The target is a P-II family nitrogen regulator from Eubacteriaceae: MKFSRVEIVTDNAKLETLLSAVGQYGISGITVYQVLGCGVQYGSKEYEGESKKTPTLLPKQVAMVVMPTDQVDAFLKFVSEELYTGHIGDGKIFVSDIQEIMRVRTGEVGIEALEPQKH

The starting binder is an antibody Fv: VH: EVQLVESGGGLVQPGGSLRLSCAASGFTISDYAMTWVRQAPGKGLEWVSVIWGNGSTNYADSVKGRFTISRHNSKNTLFLQMNSLRAEDTAVYYCARIQLLNRFDVWGQGTTVTVSS VL: DIQMTQSPSSLSASVGDRVTITCRASQSIRSRLNWYQQKPGKAPKLLIFAADLLYTGAPSRFSGSGSGTDFTLTISSLQPEDFATYYCQQGVSDEAFTFGQGTKLEIK

Folding the sequences together gives this model.
Amino acid sequence: MKFSRVEIVTDNAKLETLLSAVGQYGISGITVYQVLGCGVQYGSKEYEGESKKTPTLLPKQVAMVVMPTDQVDAFLKFVSEELYTGHIGDGKIFVSDIQEIMRVRTGEVGIEALEPQKH
Amino acid sequence: EVQLVESGGGLVQPGGSLRLSCAASGFTISDYAMTWVRQAPGKGLEWVSVIWGNGSTNYADSVKGRFTISRHNSKNTLFLQMNSLRAEDTAVYYCARIQLLNRFDVWGQGTTVTVSS
Amino acid sequence: DIQMTQSPSSLSASVGDRVTITCRASQSIRSRLNWYQQKPGKAPKLLIFAADLLYTGAPSRFSGSGSGTDFTLTISSLQPEDFATYYCQQGVSDEAFTFGQGTKLEIK
């Protein structure tokens, strides 16, 4: 089974919305980390002519989820429709291949490593 | 190998109660939203109830206050408690798994409930 | 509640035909429309989700299109095993789901 890592770079408000929405479906194993980032902002020629400044880094969040690759298209469509409507320069989503997943305590690999432990 | 199996259907008189079960295998029930859908004889599909992964629930207006959806995570089983049954509750009851975009991707084969005097 | 209306209620077609079934929502559901196939005595099966995404294992002759209120399921070359009843379902309301009334496809 192939796995993908999906990383969503967004602000706190969108992240909270995303977490609430996926929580309704029982999706877990989401890792959130704090970053500083800057976007590419094109759109005003007045500002281009006045001065150039060092890019400003702003606080952003990254939500990271690992999932089977055949679920990625549905997840991307869900995120796009729920969070990213009508705004230029809104957050980015990165999808990467994941070679292997292992639960350290048990040595389980693949999908079993993503599932909650059972008694 | 992902499978849902319903049980607990039968014949019951109006005003009676019945509890349906839905045993899941090949996946962990608490990782998904779970739902009940019914189909009266010769009729279309009618959604009944959902339990979301976070434990919240919703019901169709026609069953609200009479039916209770629940799950037992260690048994990997979904339940529907049906009280104050009426003739219009006669149907095949399916359980189904809900994925993102609210698609019902896995269905059981159904269990038949008949409410008749 | 969001009402889902399918048309036609039934149709007959021959093997090899291109078949189109429509579904209309009473208000915009964006792209949140799912299609199911149900054969007599069997549970429904998911075919298409989010208007145009083919479910894993569904035959590629099935396709979906539409957004907003008007949606279409198309079978490009009808096969004998496609005789069934087809249902649309809105996936936008987290409080109440609704299905269309169904379209029965009979094969001549």

The site spans two helical stretches of the target, S20 to Y25 and Q71 to E82, plus loop residues G26, I27 and P116. The heavy chain covers Y25 and a neighboring hydrophobic patch, while the light chain meets the charged K77, E81 and E82. Residues are numbered sequentially along each chain. Every structure and every gain, loss or tie below is computed, not measured.

## Round 1: heavy Y32N

Heavy Y32N, in CDR-H1, is superior to the starting design by the score. The tyrosine's backbone hydrogen bond with target Y25 gives way to marginal contact, while light D94 gains a hydrogen bond to target Q24. The local contacts do not explain the improvement. This variant becomes the working design.

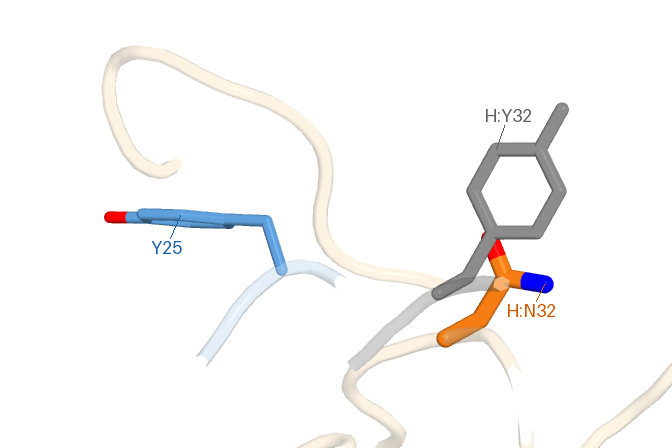
Heavy Y32N beside target Y25, with the old side chain gray, the new one orange and target residues blue. In every panel, a dashed line is a polar contact in that particular model; some don't hold up in repeat predictions, and the text doesn't count them.

## Round 2: heavy L100R

Heavy L100R, in CDR-H3, is predicted to destabilize the complex severely. The leucine rests against target Y25, I27, F75 and F78, whereas the arginine variant cannot be placed reliably. Burying a charge in this hydrophobic patch is probably costly. Leucine stays.

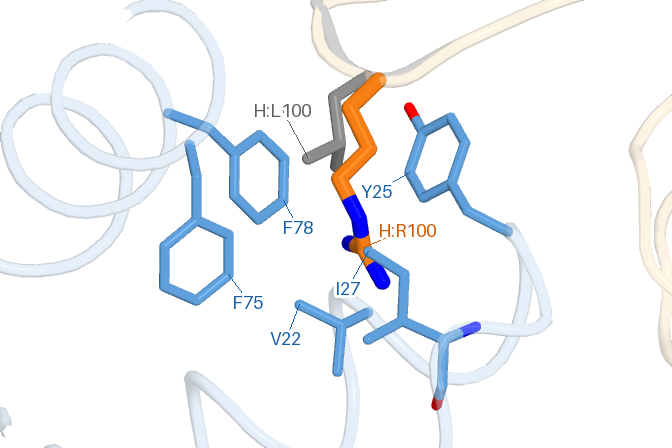
Heavy L100R, overlaid on the earlier pose, with target V22, Y25, I27, F75 and F78.

## Round 3: light R30Y

Light R30Y, in CDR-L1, is inferior by the score and is dropped. The arginine forms a salt bridge with target E82 and a hydrogen bond to the E81 backbone; tyrosine only grazes E81. Light S31 gains a backbone hydrogen bond to E81, and light D94 loses its bond to Q24. A neutral ring seems less suited to this acidic surface.

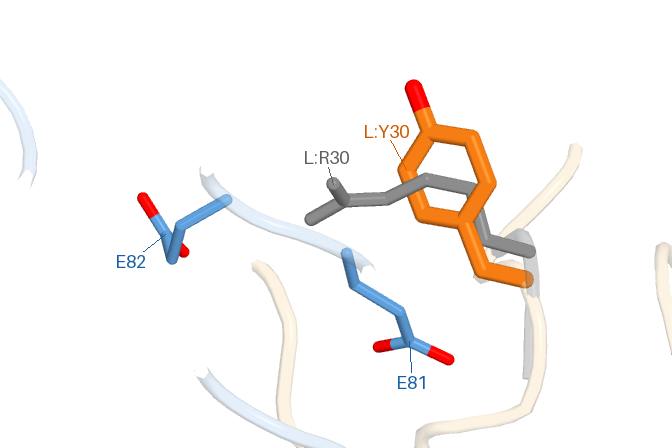
Light R30Y with target E81 and E82.

## Round 4: heavy N32Y and L100F

Reverting heavy N32Y while adding heavy L100F gives a far inferior score. Position 32 hardly meets target Y25 with either residue. Phenylalanine keeps the leucine's partners and also reaches V22, but the light R30–E82 and D94–Q24 links disappear. The ring may be too bulky, although the reversion also gives up an earlier gain. Neither change is kept.

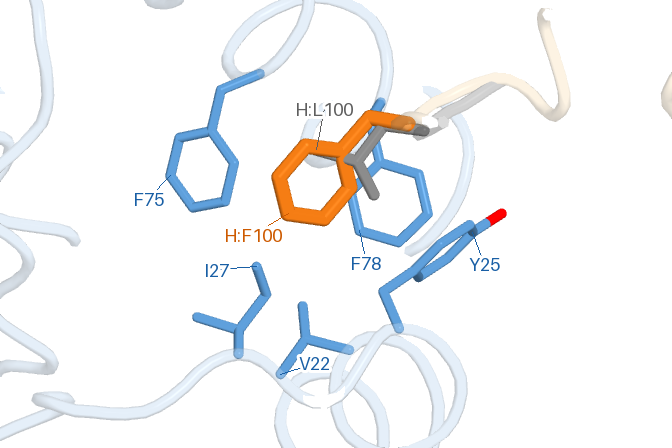
Heavy L100F with target V22, Y25, I27, F75 and F78.

## Round 5: light S31K

A large destabilization is predicted for light S31K, in CDR-L1. Serine donates a hydrogen bond to target E81, and with lysine no dependable pose emerges. Although its charge complements E81, lysine may be too long here or be repelled by target K77. Serine remains.

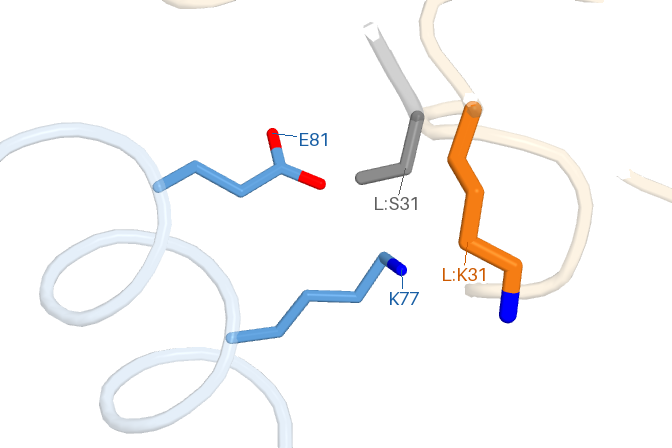
Light S31K with target K77 and E81.

## Round 6: heavy W52I and L101F

Heavy W52I, in CDR-H2, combined with heavy L101F, in CDR-H3, leaves the score about level. Isoleucine gives up most of the tryptophan's packing on target Q24 and Y25. Phenylalanine keeps F78 and trades A74 for K77. Nearby bonds also shift, with heavy A33 replacing G53 as the backbone partner of Q24. Gains and losses may cancel, and the pair is not adopted.

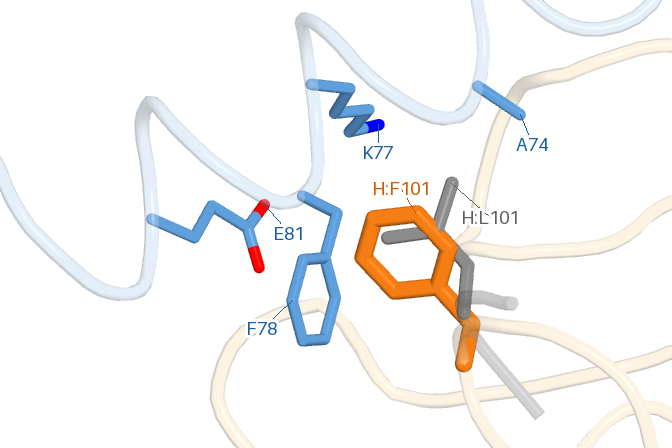
Heavy L101F with target A74, K77, F78 and E81.

## Round 7: light R32K

Light R32K, in CDR-L1, has no appreciable effect on predicted stability. Arginine pairs with target E81 and E82, lysine with E82 alone, and light R30 loses its own bridge to E82. Preserving positive charge may matter more than the exact pairing. The working design keeps arginine.

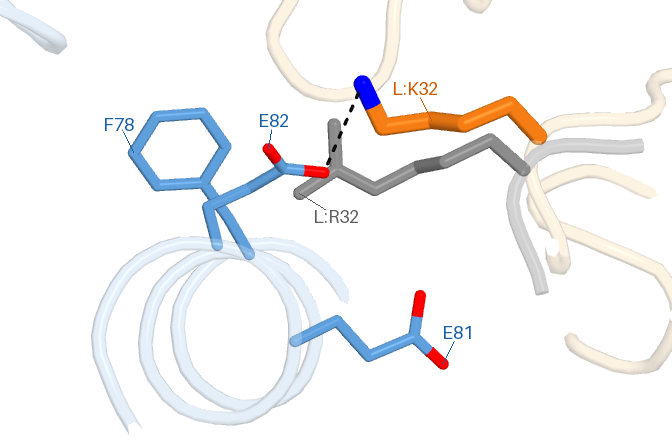
Light R32K with target F78, E81 and E82.

## Round 8: heavy L101A

Heavy L101A is predicted to destabilize the complex. Leucine covers target A74 and F78, while alanine scarcely reaches F78. New packing by heavy I98 on Y25 and light L53 on A74 apparently cannot offset the lost hydrophobic bulk and the hydrogen bonds lost from light R30 and D94. Leucine is retained.

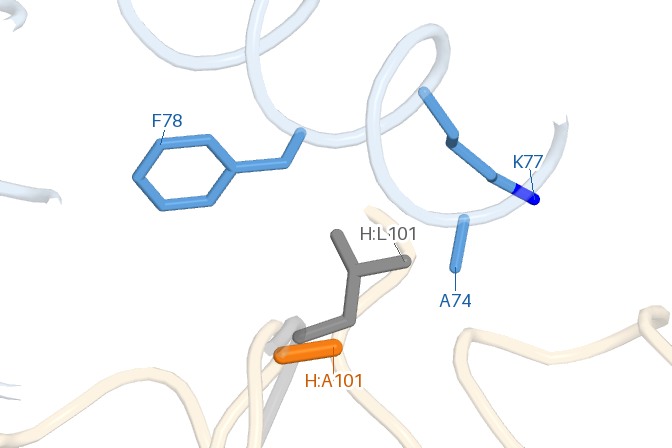
Heavy L101A with target A74, K77 and F78.

## Round 9: light R30S

By the score, light R30S is inferior and is discarded. Like tyrosine, serine loses the bonds to target E81 and E82, and the light D94–Q24 bond goes too. Similar results from a large and a small neutral residue suggest that arginine's charge and reach both help.

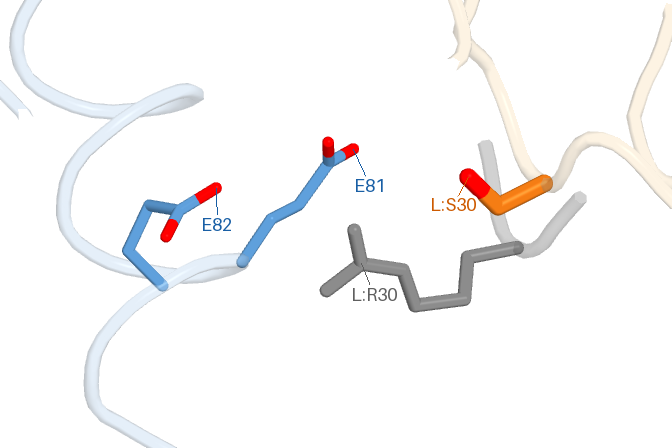
Light R30S with target E81 and E82.

## Round 10: heavy L101G and light D52N

Heavy L101G together with light D52N, in CDR-L2, is far inferior by the score and yields no trustworthy pose. Glycine removes the side chain that covers target A74 and F78, and asparagine removes the charge that pairs with K77. Either loss could contribute, and both changes are set aside.

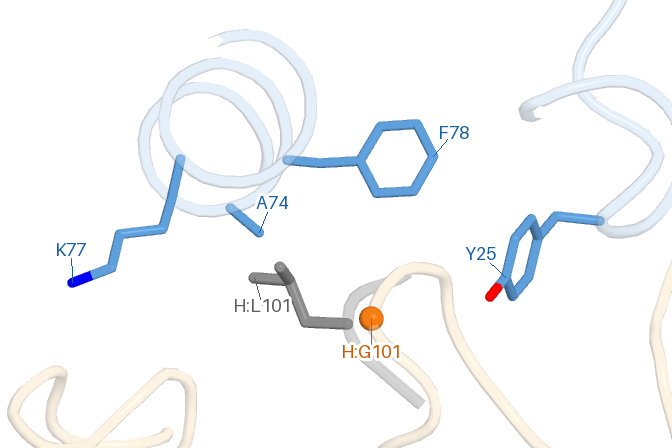
Heavy L101G, overlaid on the earlier pose, with target Y25, A74, K77 and F78.

## Round 11: heavy L100I

With heavy L100I, the score is essentially unchanged. Isoleucine holds target Y25, F75 and F78 and exchanges I27 for A74, suggesting that the patch accepts either aliphatic shape. The light D94–Q24 bond is lost again, so it appears dispensable. The working design keeps leucine.

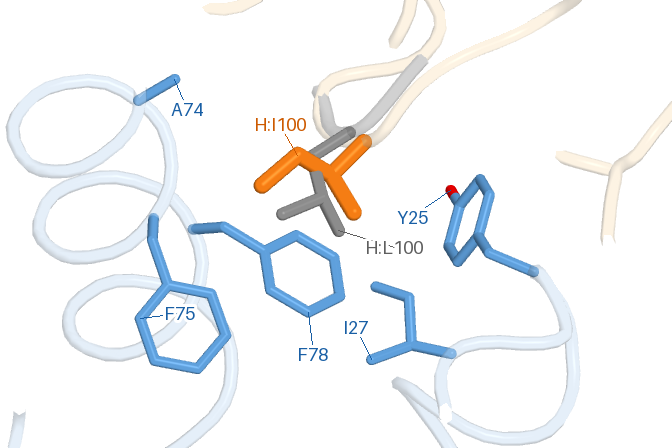
Heavy L100I with target Y25, I27, A74, F75 and F78.

## Round 12: heavy D31Q

Heavy D31Q, in CDR-H1, is predicted to stabilize the complex. Aspartate only skims target Y25, G26 and P116. Glutamine lies against P116 and makes a backbone-to-backbone hydrogen bond with G26. A longer, neutral side chain plausibly suits this uncharged surface. The change joins the working design.

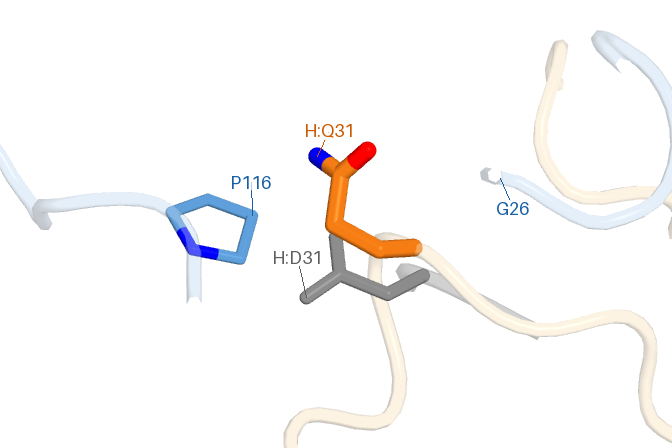
Heavy D31Q with target G26 and P116.

## Round 13: heavy Q31D and L100F

Heavy Q31D paired with heavy L100F is predicted to be strongly destabilizing and is rejected. Aspartate still contacts target P116 but loses the G26 bond. Phenylalanine again adds V22, while heavy N102 loses packing on Y25 and light L53 on K77. Here, as in round 4, the loss exceeds the gain being reversed, suggesting that the ring fits poorly despite its extra contact.

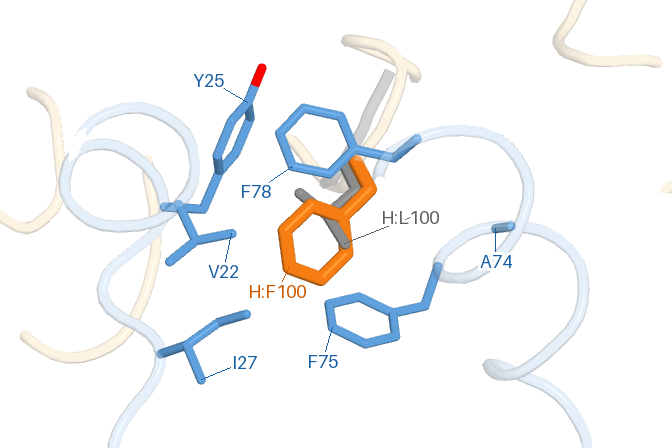
Heavy L100F with target V22, Y25, I27, A74, F75 and F78.

## Round 14: light F49L

The framework change light F49L is neutral by the score. Phenylalanine sits against target A74, and leucine largely withdraws from it, so this contact probably contributes little. The change is not carried forward.

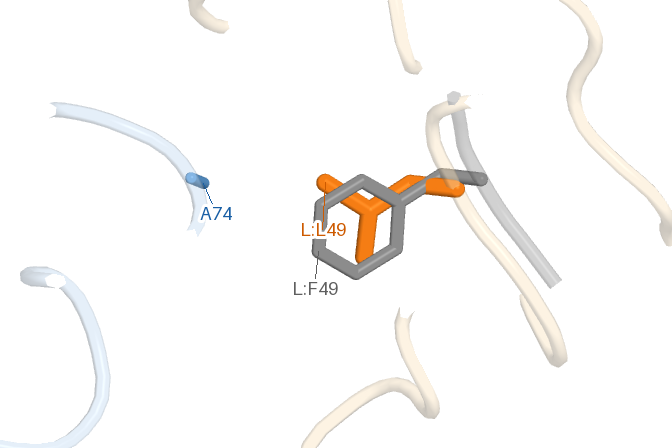
Light F49L with target A74.

## Round 15: heavy N54Q

Predicted stability is about the same after heavy N54Q, in CDR-H2. Asparagine just brushes target G23 and Q24, whereas glutamine packs against both and hydrogen-bonds to their backbones. The added contacts bring no evident benefit, perhaps because they merely replace bonds to water. Asparagine stays.

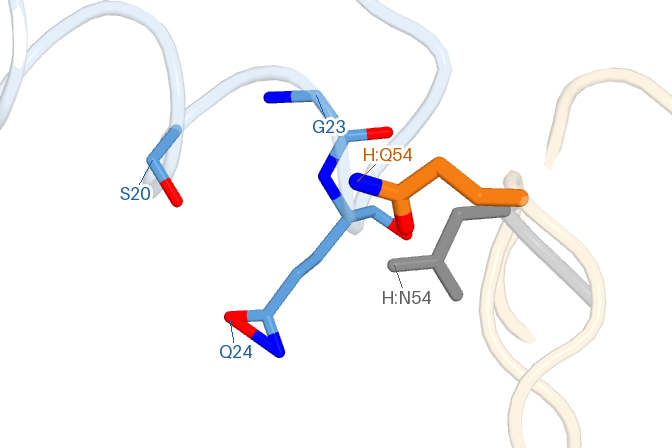
Heavy N54Q with target S20, G23 and Q24.

## Round 16: heavy G53S and N54K

Heavy G53S with heavy N54K, both in CDR-H2, is superior by the score. Serine preserves the glycine's backbone hydrogen bond with target Q24 and adds packing on Q24 and Y25. Lysine settles against G23, which asparagine hardly reaches. Light R32 gains contact with F78, while heavy Q31 loses its G26 bond. A closer fit may explain the gain, but neither change can be credited alone. Both are kept.

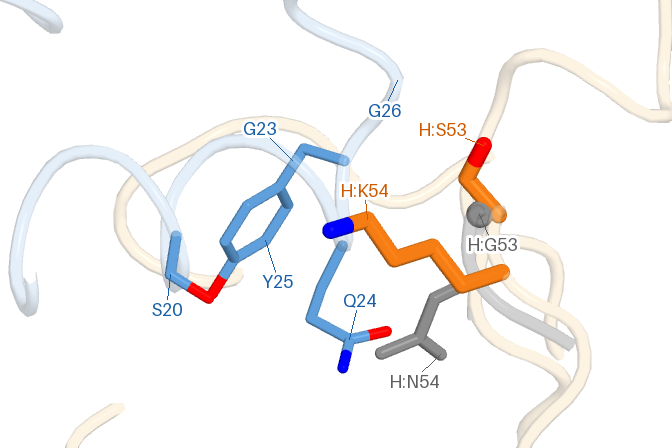
Heavy G53S and N54K with target S20, G23, Q24, Y25 and G26.

## The resulting design

The best design overall carries heavy D31Q, Y32N, G53S and N54K. It is far superior to the starting design by the score, and its interface is predicted with confidence.

Its sequence is: VH: EVQLVESGGGLVQPGGSLRLSCAASGFTISQNAMTWVRQAPGKGLEWVSVIWSKGSTNYADSVKGRFTISRHNSKNTLFLQMNSLRAEDTAVYYCARIQLLNRFDVWGQGTTVTVSS VL: DIQMTQSPSSLSASVGDRVTITCRASQSIRSRLNWYQQKPGKAPKLLIFAADLLYTGAPSRFSGSGSGTDFTLTISSLQPEDFATYYCQQGVSDEAFTFGQGTKLEIK

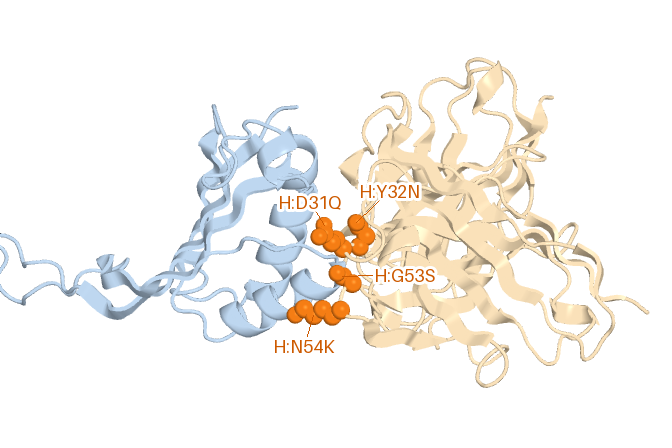
The final complex, with the target pale blue, the binder pale orange and side chains that differ from the start as orange spheres.

## What the target wants

The predictions favor a hydrophobic CDR-H3 core: leucine or isoleucine at heavy 100 against target Y25, F75 and F78, and a sizable nonpolar residue at heavy 101 over F78. Heavy W52, I98 and N102 also surround Y25.

On the light chain, they favor arginine at 30 and a positive residue at 32 facing target E81 and E82, with a small hydrogen-bonding serine at 31. Light D52 pairs with K77, though it is never changed alone. Around the target's G23 to G26 segment and P116, the preferred heavy residues are Q31, N32 and the S53–K54 pair.

The predictions disfavor arginine and probably phenylalanine at heavy 100, very small residues at heavy 101, tyrosine or serine at light 30, and lysine at light 31. Additional contacts alone do not ensure a gain in predicted stability.